Researcher: The binder covers a patch of helices and loops, plus the C-terminal tail, on the Antitoxin Xre/MbcA/ParS-like toxin-binding domain-containing protein from Rhodanobacter.

The target sequence is: MNFGEVAREIARINSQRDQIVLDAFSTLECRHATLAQTLLDNVGNRQRAAYWMCTHQKAFEGRTAYDVLADGDEDQVWERIPGSPEGEPMNRFERPRMAY

The starting design, a 94-residue minibinder, is: SFAAVIARLERFLAFVESQPPDKDPKVVRHLIAMEERKLRLNARYLAEAIAEYERLRAAGASREAIEEERRIVEGNREIRRLLEARLERLRALQ

How do they meet?

Modeller: All the structures and binding changes here are computed, not measured. The binder's first helix lies against target Thr34, Gln37 and Thr38, and its second reaches target Asp75 and Trp78. All three binder helices meet the target's tail, Arg97 to Tyr100.

Researcher: What effect do the binder substitutions Ser1Asn, Phe12Asn and Lys38Leu have on binding?

Modeller: A negative one is predicted. Binder Phe12 originally rests on target Gln37, Thr38 and Asp41, Lys38 forms a salt bridge with that aspartate, and Ser1 grazes the tail. The candidate has no reliable pose, but losing both an aromatic surface and a charge pair plausibly hurts.

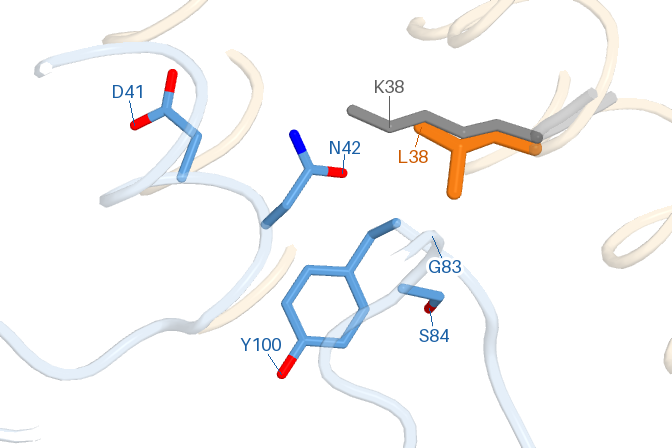
Lys38Leu near target Asp41, Asn42 and Tyr100, with the old side chain gray, the new one orange and target residues blue. Dashes in these pictures mark polar contacts in a single prediction; the text follows the consensus of the predictions, so the two can differ.

Researcher: How do Ser1Thr, Arg8Glu and Phe15Tyr alter the interaction?

Modeller: The modelled interaction is diminished. In the first helix, Arg8 hydrogen-bonds to target Tyr100 and Phe15 covers target Ala33, Thr34 and Gln37. Glutamate might be repelled by target Asp41, though the new arrangement is uncertain.

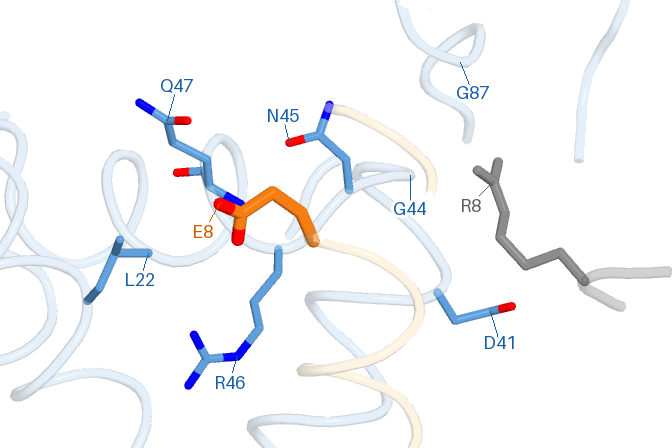
Arg8Glu, overlaid on the earlier pose, near target Asp41, Gly44 and Arg46.

Researcher: Is binding up, down or flat with Met34Phe and Arg37Lys?

Modeller: Down, by prediction. In the second helix, Met34 nestles against target Thr38 and Ile81, while Arg37 has no lasting partner. A rigid ring may fit less easily than flexible methionine, but no dependable structure confirms that.

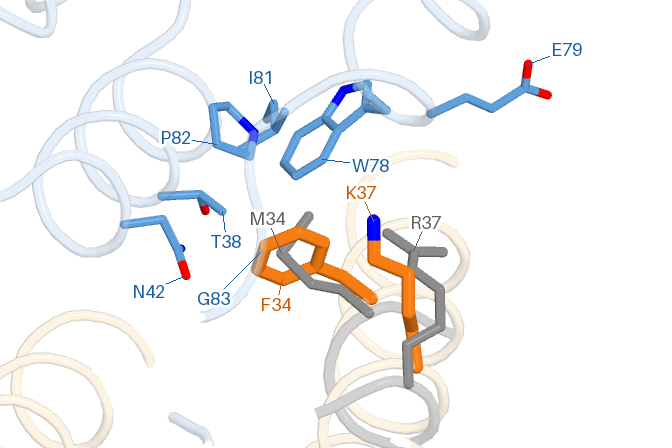
Met34Phe and Arg37Lys near target Thr38, Trp78 and Ile81.

Researcher: If we make Leu9Ser, His30Arg and Ile72Val, do we lose affinity?

Modeller: No, we are predicted to gain it, and this becomes the working design. Binder Arg30 replaces histidine's hydrogen bond to target Asp75 with salt bridges to Asp75 and Glu79. Binder Ser9 only brushes target Tyr100, where leucine packs, and position 72 moves from target Arg97 to Met98. The whole binder shifts, gaining contact with target Ser84 and Pro85, so no single substitution can take the credit.

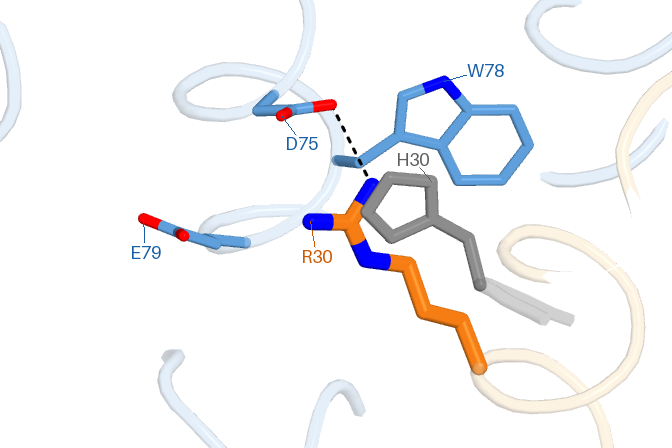
His30Arg with target Asp75, Trp78 and Glu79.

Researcher: How would you classify Arg8Ile, Lys26Asn and Ile79Trp?

Modeller: As strongly affinity-reducing in the predictions. Asparagine cannot keep binder Lys26's salt bridge to target Asp75, and tryptophan may crowd target Met98 and Tyr100, where Ile79 sits. Binder Arg8's contact with target Gly44 is also at risk. Without a trustworthy pose, these remain inferences.

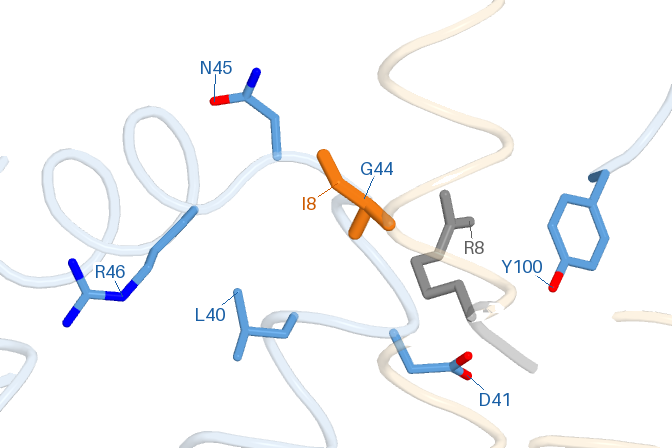
Arg8Ile, overlaid on the earlier pose, near target Asp41, Gly44 and Tyr100.

Researcher: What is the effect of Phe15Ser, Arg37Leu and Lys38Trp?

Modeller: Very negative, as computed, and the binder cannot be placed with confidence. It gives up Phe15's ring, along with the side chains that hydrogen-bond from position 37 to the backbone of target Ser84 and Gly87 and from position 38 to target Asn42. Any of those losses could matter.

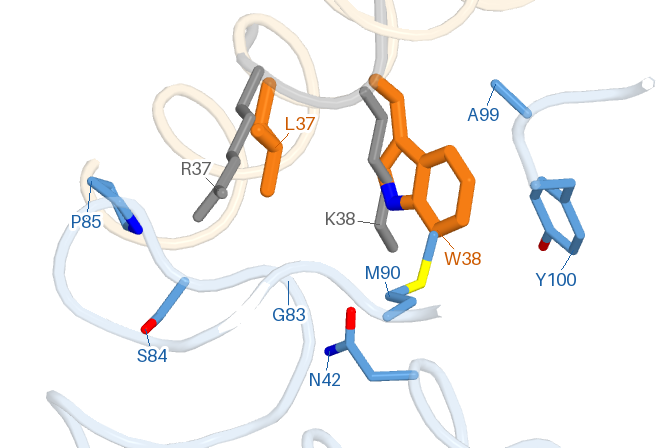
Arg37Leu and Lys38Trp, overlaid on the earlier pose, near target Asn42, Ser84 and Tyr100.

Researcher: How does the interaction change with Arg30His, Met34Ile and Val72Ile?

Modeller: It is predicted to be enhanced, making this the working design. Binder positions 30 and 72 regain their starting residues, with His30 hydrogen-bonding to target Asp75 and Ile72 touching target Arg97 and Met98. Binder Ile34 lies against target Trp78 and Ile81, and binder Leu31 also gains contact with that tryptophan. A compact, branched side chain may suit this hydrophobic patch, although its contribution isn't isolated.

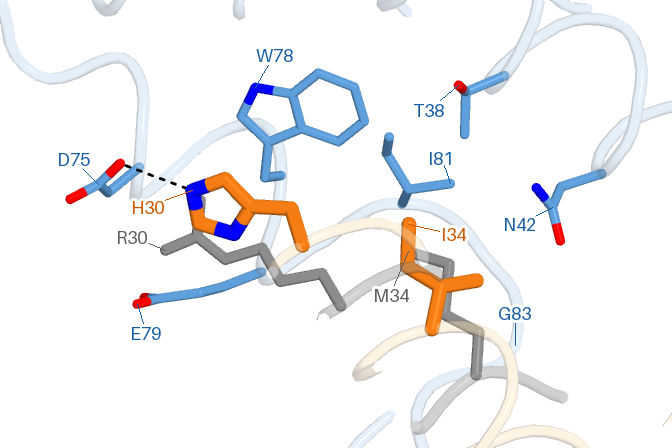
Met34Ile and Arg30His with target Asp75, Trp78 and Ile81.

Researcher: Up, down or flat for Arg37Lys and Leu41Asp?

Modeller: Predicted binding goes up, and both join the working design. Binder Lys37 trades arginine's hydrogen bond to the backbone of target Ile81 for packing along the target's Gly83, Ser84 and Pro85 loop. The binder's new Asp41 hardly reaches target Ala99, which leucine packs against, while binder Phe2 and Val5 gain contact with target Met98. Better seating overall may explain the gain.

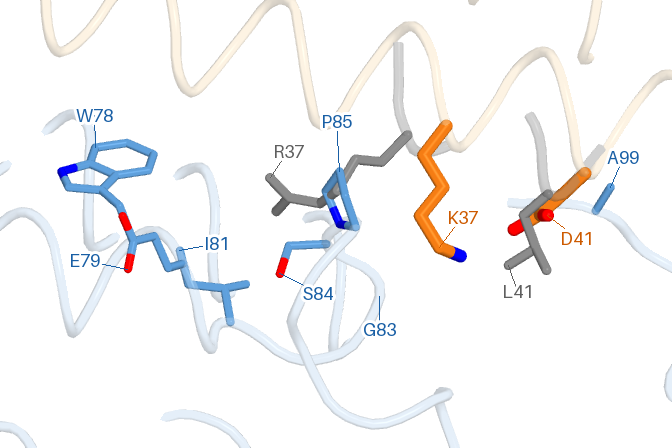
Arg37Lys and Leu41Asp with target Gly83, Ser84, Pro85 and Ala99.

Researcher: Do His30Asn, Glu69Ala and Leu83Lys cost affinity?

Modeller: Yes, expected affinity falls sharply, and no convincing pose emerges. Alanine removes binder Glu69's salt bridge to target Arg97, and lysine puts a charge where Leu83 meets target Tyr100. Asparagine probably also covers target Trp78 less well than histidine.

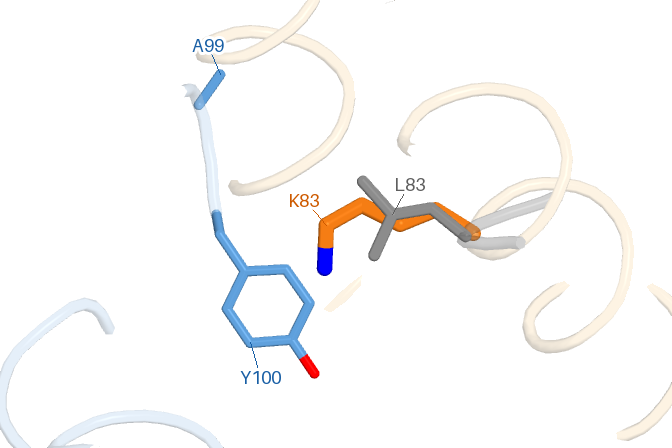
Leu83Lys, overlaid on the earlier pose, near target Ala99 and Tyr100.

Researcher: Are His30Arg, Ile34Phe and Arg86Gln together affinity-enhancing, affinity-reducing or neutral?

Modeller: Affinity-reducing, by prediction. Binder Arg30 pairs with target Asp75, and Phe34 touches a broader area than isoleucine. However, Gln86 in the third helix loses arginine's salt bridge to target Asp41 and hydrogen bond to target Tyr100, which may outweigh those additions.

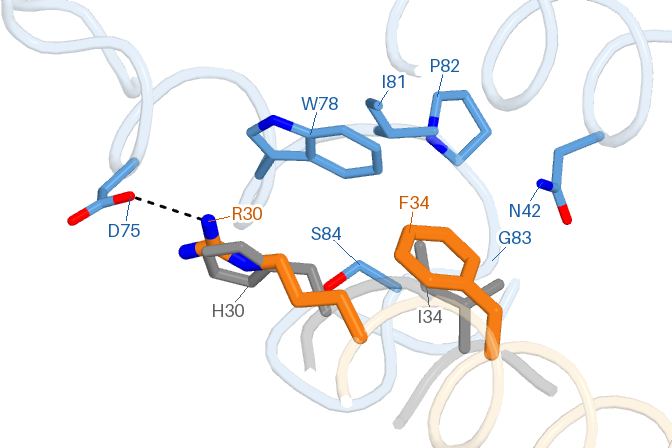
Ile34Phe and His30Arg with target Asn42, Asp75, Trp78 and Ile81.

Researcher: What effect do Ile72Val and Arg86Gln have?

Modeller: The computed effect is strongly negative. Binder Arg86's links disappear again, and the shorter Val72 scarcely reaches target Arg97. The third helix seems to loosen its hold at separate points.

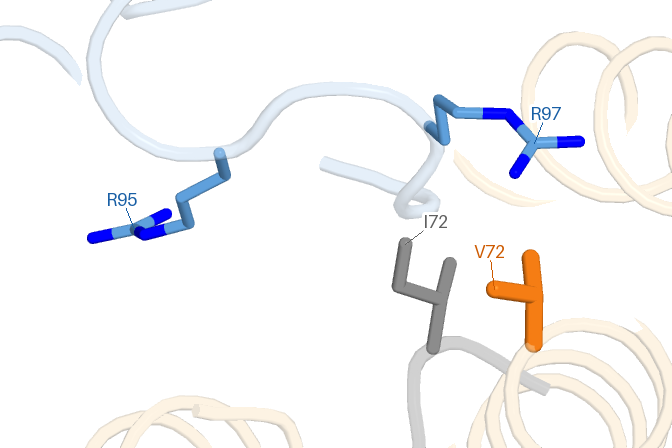
Ile72Val with target Arg95 and Arg97.

Researcher: How do His30Arg and Ile79Tyr alter the interaction?

Modeller: It is greatly diminished in the model. Locally things look favorable, as binder Arg30 bridges to target Asp75 and Tyr79 settles against target Ala99 and Tyr100. The cost may lie in the first helix, where Phe2 and Val5 let go of target Met98.

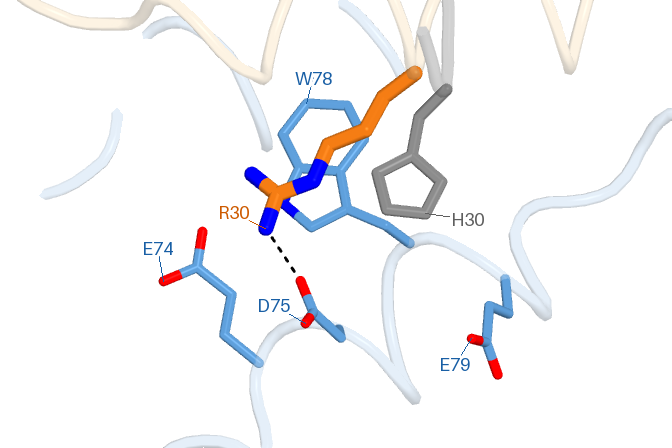
His30Arg with target Glu74, Asp75, Trp78 and Glu79.

Researcher: Which way does binding move with Asp41Leu, Tyr45Arg and Glu69Pro in the binder?

Modeller: Far down, as predicted, with a different pose. Binder Tyr45's packing across target Arg97, Met98 and Ala99 gives way to glancing contacts, and Leu41 meets target Ser84. Proline removes the salt bridge to target Arg97 and, lacking a backbone amide hydrogen, may disturb the third helix.

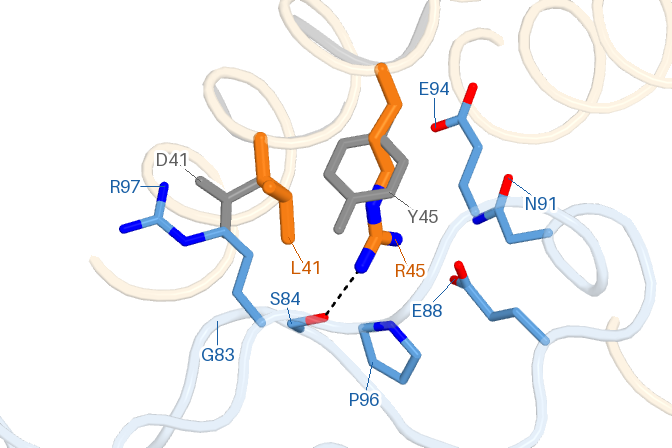
Tyr45Arg and Asp41Leu, with the old binder overlaid on the new pose, near target Ser84, Glu88 and Arg97.

Researcher: If we make Ile34Phe and Ile79Tyr, do we lose affinity?

Modeller: Yes, predicted affinity drops steeply. Binder Phe34 adds contacts including target Thr38 and Asn42, but Tyr79 finds no stable partner, and binder Val5, Arg8 and Ser9 lose their packing against target Tyr100. The added bulk may unseat the tail.

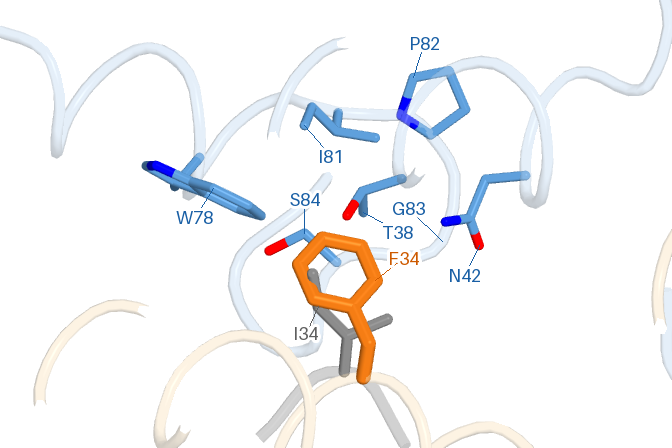
Ile34Phe with target Thr38, Asn42, Trp78 and Ile81.

Researcher: How would you classify His30Arg with Ile72Val?

Modeller: Strongly affinity-reducing, as modelled. Binder Arg30 pairs with target Asp75 and Val72 still touches target Arg97, yet the first helix loses packing against target Met98 and Asp41. Both substitutions appear in the earlier gain with Leu9Ser, so either their effect depends on context or they aren't the source of that gain.

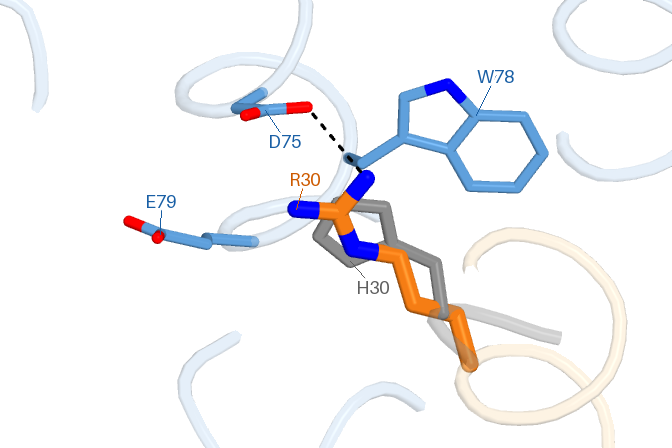
His30Arg beside target Asp75, Trp78 and Glu79.

Researcher: What is the effect of Pro21Val with His30Arg?

Modeller: Very negative, by prediction. Binder position 21 lies in a loop and makes no lasting target contact with either residue, though proline may stiffen that loop. Binder Arg30 again pairs with target Asp75, while the first helix loses target Met98 and its hydrogen bond to the backbone of target Asp41.

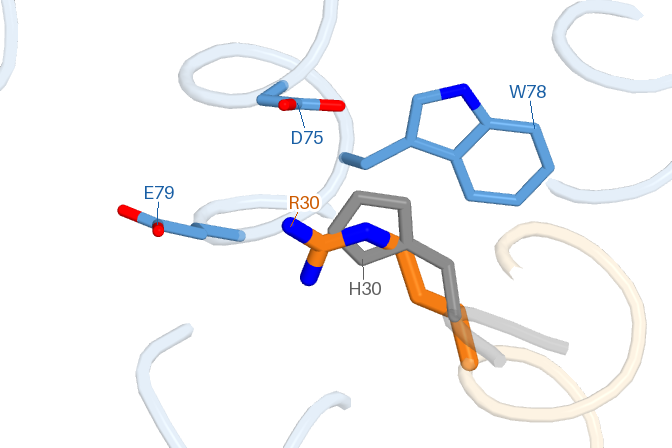
His30Arg near target Asp75, Trp78 and Glu79.

Researcher: How does Pro21Val with Ile34Phe change the interaction?

Modeller: It is predicted to be much diminished. Binder Phe34 gains other neighbors but leaves target Trp78. Binder Val21 has no steady partner, and nearby Lys23 loses its hydrogen bond to target Thr34. An altered loop or a poorly fitting ring could be responsible, and the contacts don't settle which.

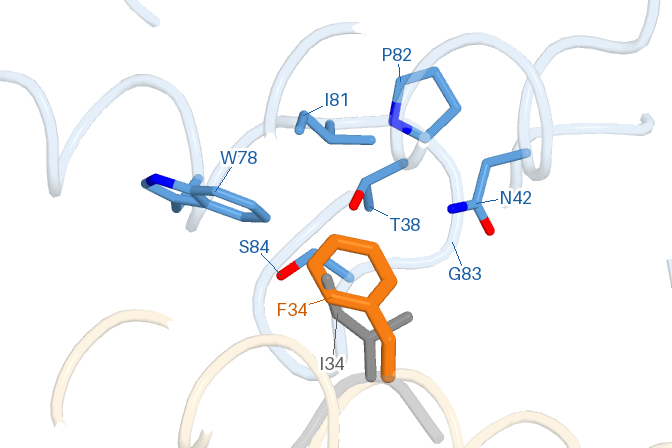
Ile34Phe near target Thr38, Trp78, Ile81 and Ser84.

Researcher: Up, down or flat for Arg8Met, Val27Phe and Ala33Leu?

Modeller: Computed binding goes down. Binder Phe27 keeps valine's partners, target Thr34 and Trp78, and Leu33, like alanine, only skims target Pro85. Binder Met8 retains target Gly44 but loses arginine's hydrogen bond to the backbone of target Asp41 and its packing against target Tyr100, a plausible cause.

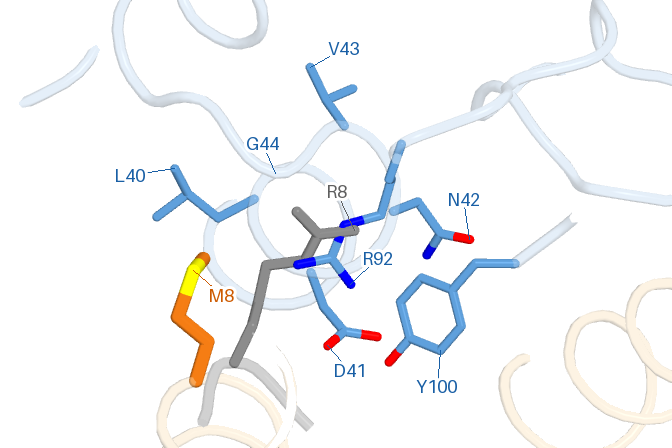
Arg8Met with target Asp41, Gly44 and Tyr100.

Researcher: Do we lose affinity with Ser1Asp, Leu31Tyr and Leu83Lys?

Modeller: Yes, a large loss is predicted, and the pose is unresolved. Binder Leu31 fits among target Thr34, Thr38 and Trp78, where tyrosine may be too large. Binder Lys83 again replaces a hydrophobic partner of target Tyr100, whereas Ser1 has little contact to lose.

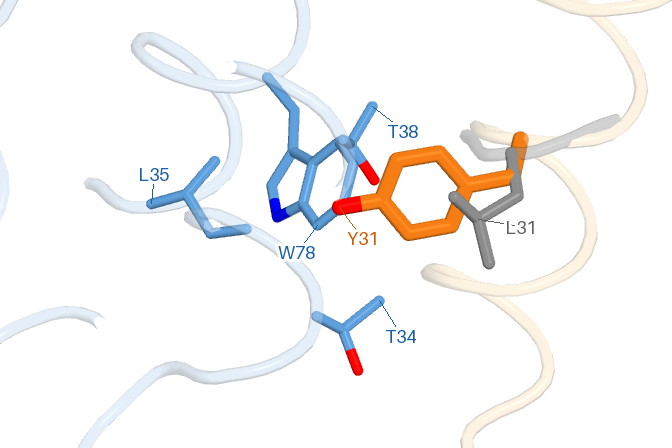
Leu31Tyr, overlaid on the earlier pose, near target Thr34, Thr38 and Trp78.

Researcher: Which design comes out best overall?

Modeller: The working design carrying Leu9Ser, Met34Ile, Arg37Lys and Leu41Asp. It is predicted to bind far better than the start, with a confidently modelled interface.

Its sequence is: SFAAVIARSERFLAFVESQPPDKDPKVVRHLIAIEEKKLRDNARYLAEAIAEYERLRAAGASREAIEEERRIVEGNREIRRLLEARLERLRALQ

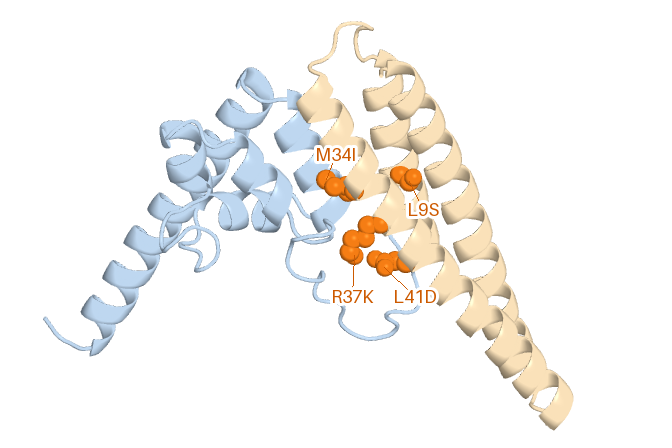
The final complex, with the target pale blue, the binder pale orange and side chains that differ from the start as orange spheres.

Researcher: What does this target want from a binder?

Modeller: The predictions favor hydrophobic cover on its helices, with aromatic Phe12 and Phe15 around target Gln37, and aliphatic Val27, Leu31 and Ile34 around target Trp78. They also favor holding the tail, with binder Phe2, Val5 and Tyr45 on target Met98, Ile72 on target Arg97, and Ser9 and Leu83 on target Tyr100.

Polar partners complete the interface. Binder Arg8 and Arg86 engage target Asp41, Lys26 and His30 engage target Asp75, Lys38 hydrogen-bonds to target Asn42, Glu69 pairs with target Arg97, and Lys37 lies along the target's Ser84 loop.

Since substitutions come in groups, individual preferences remain inferences. Still, the predictions generally disfavor removing those polar partners, or placing phenylalanine at binder position 34, a large aromatic at 79 or lysine at 83. In the final background they also favor histidine over arginine at 30. An added salt bridge or a larger side chain tends not to pay when the first helix loses its hold on the target's tail.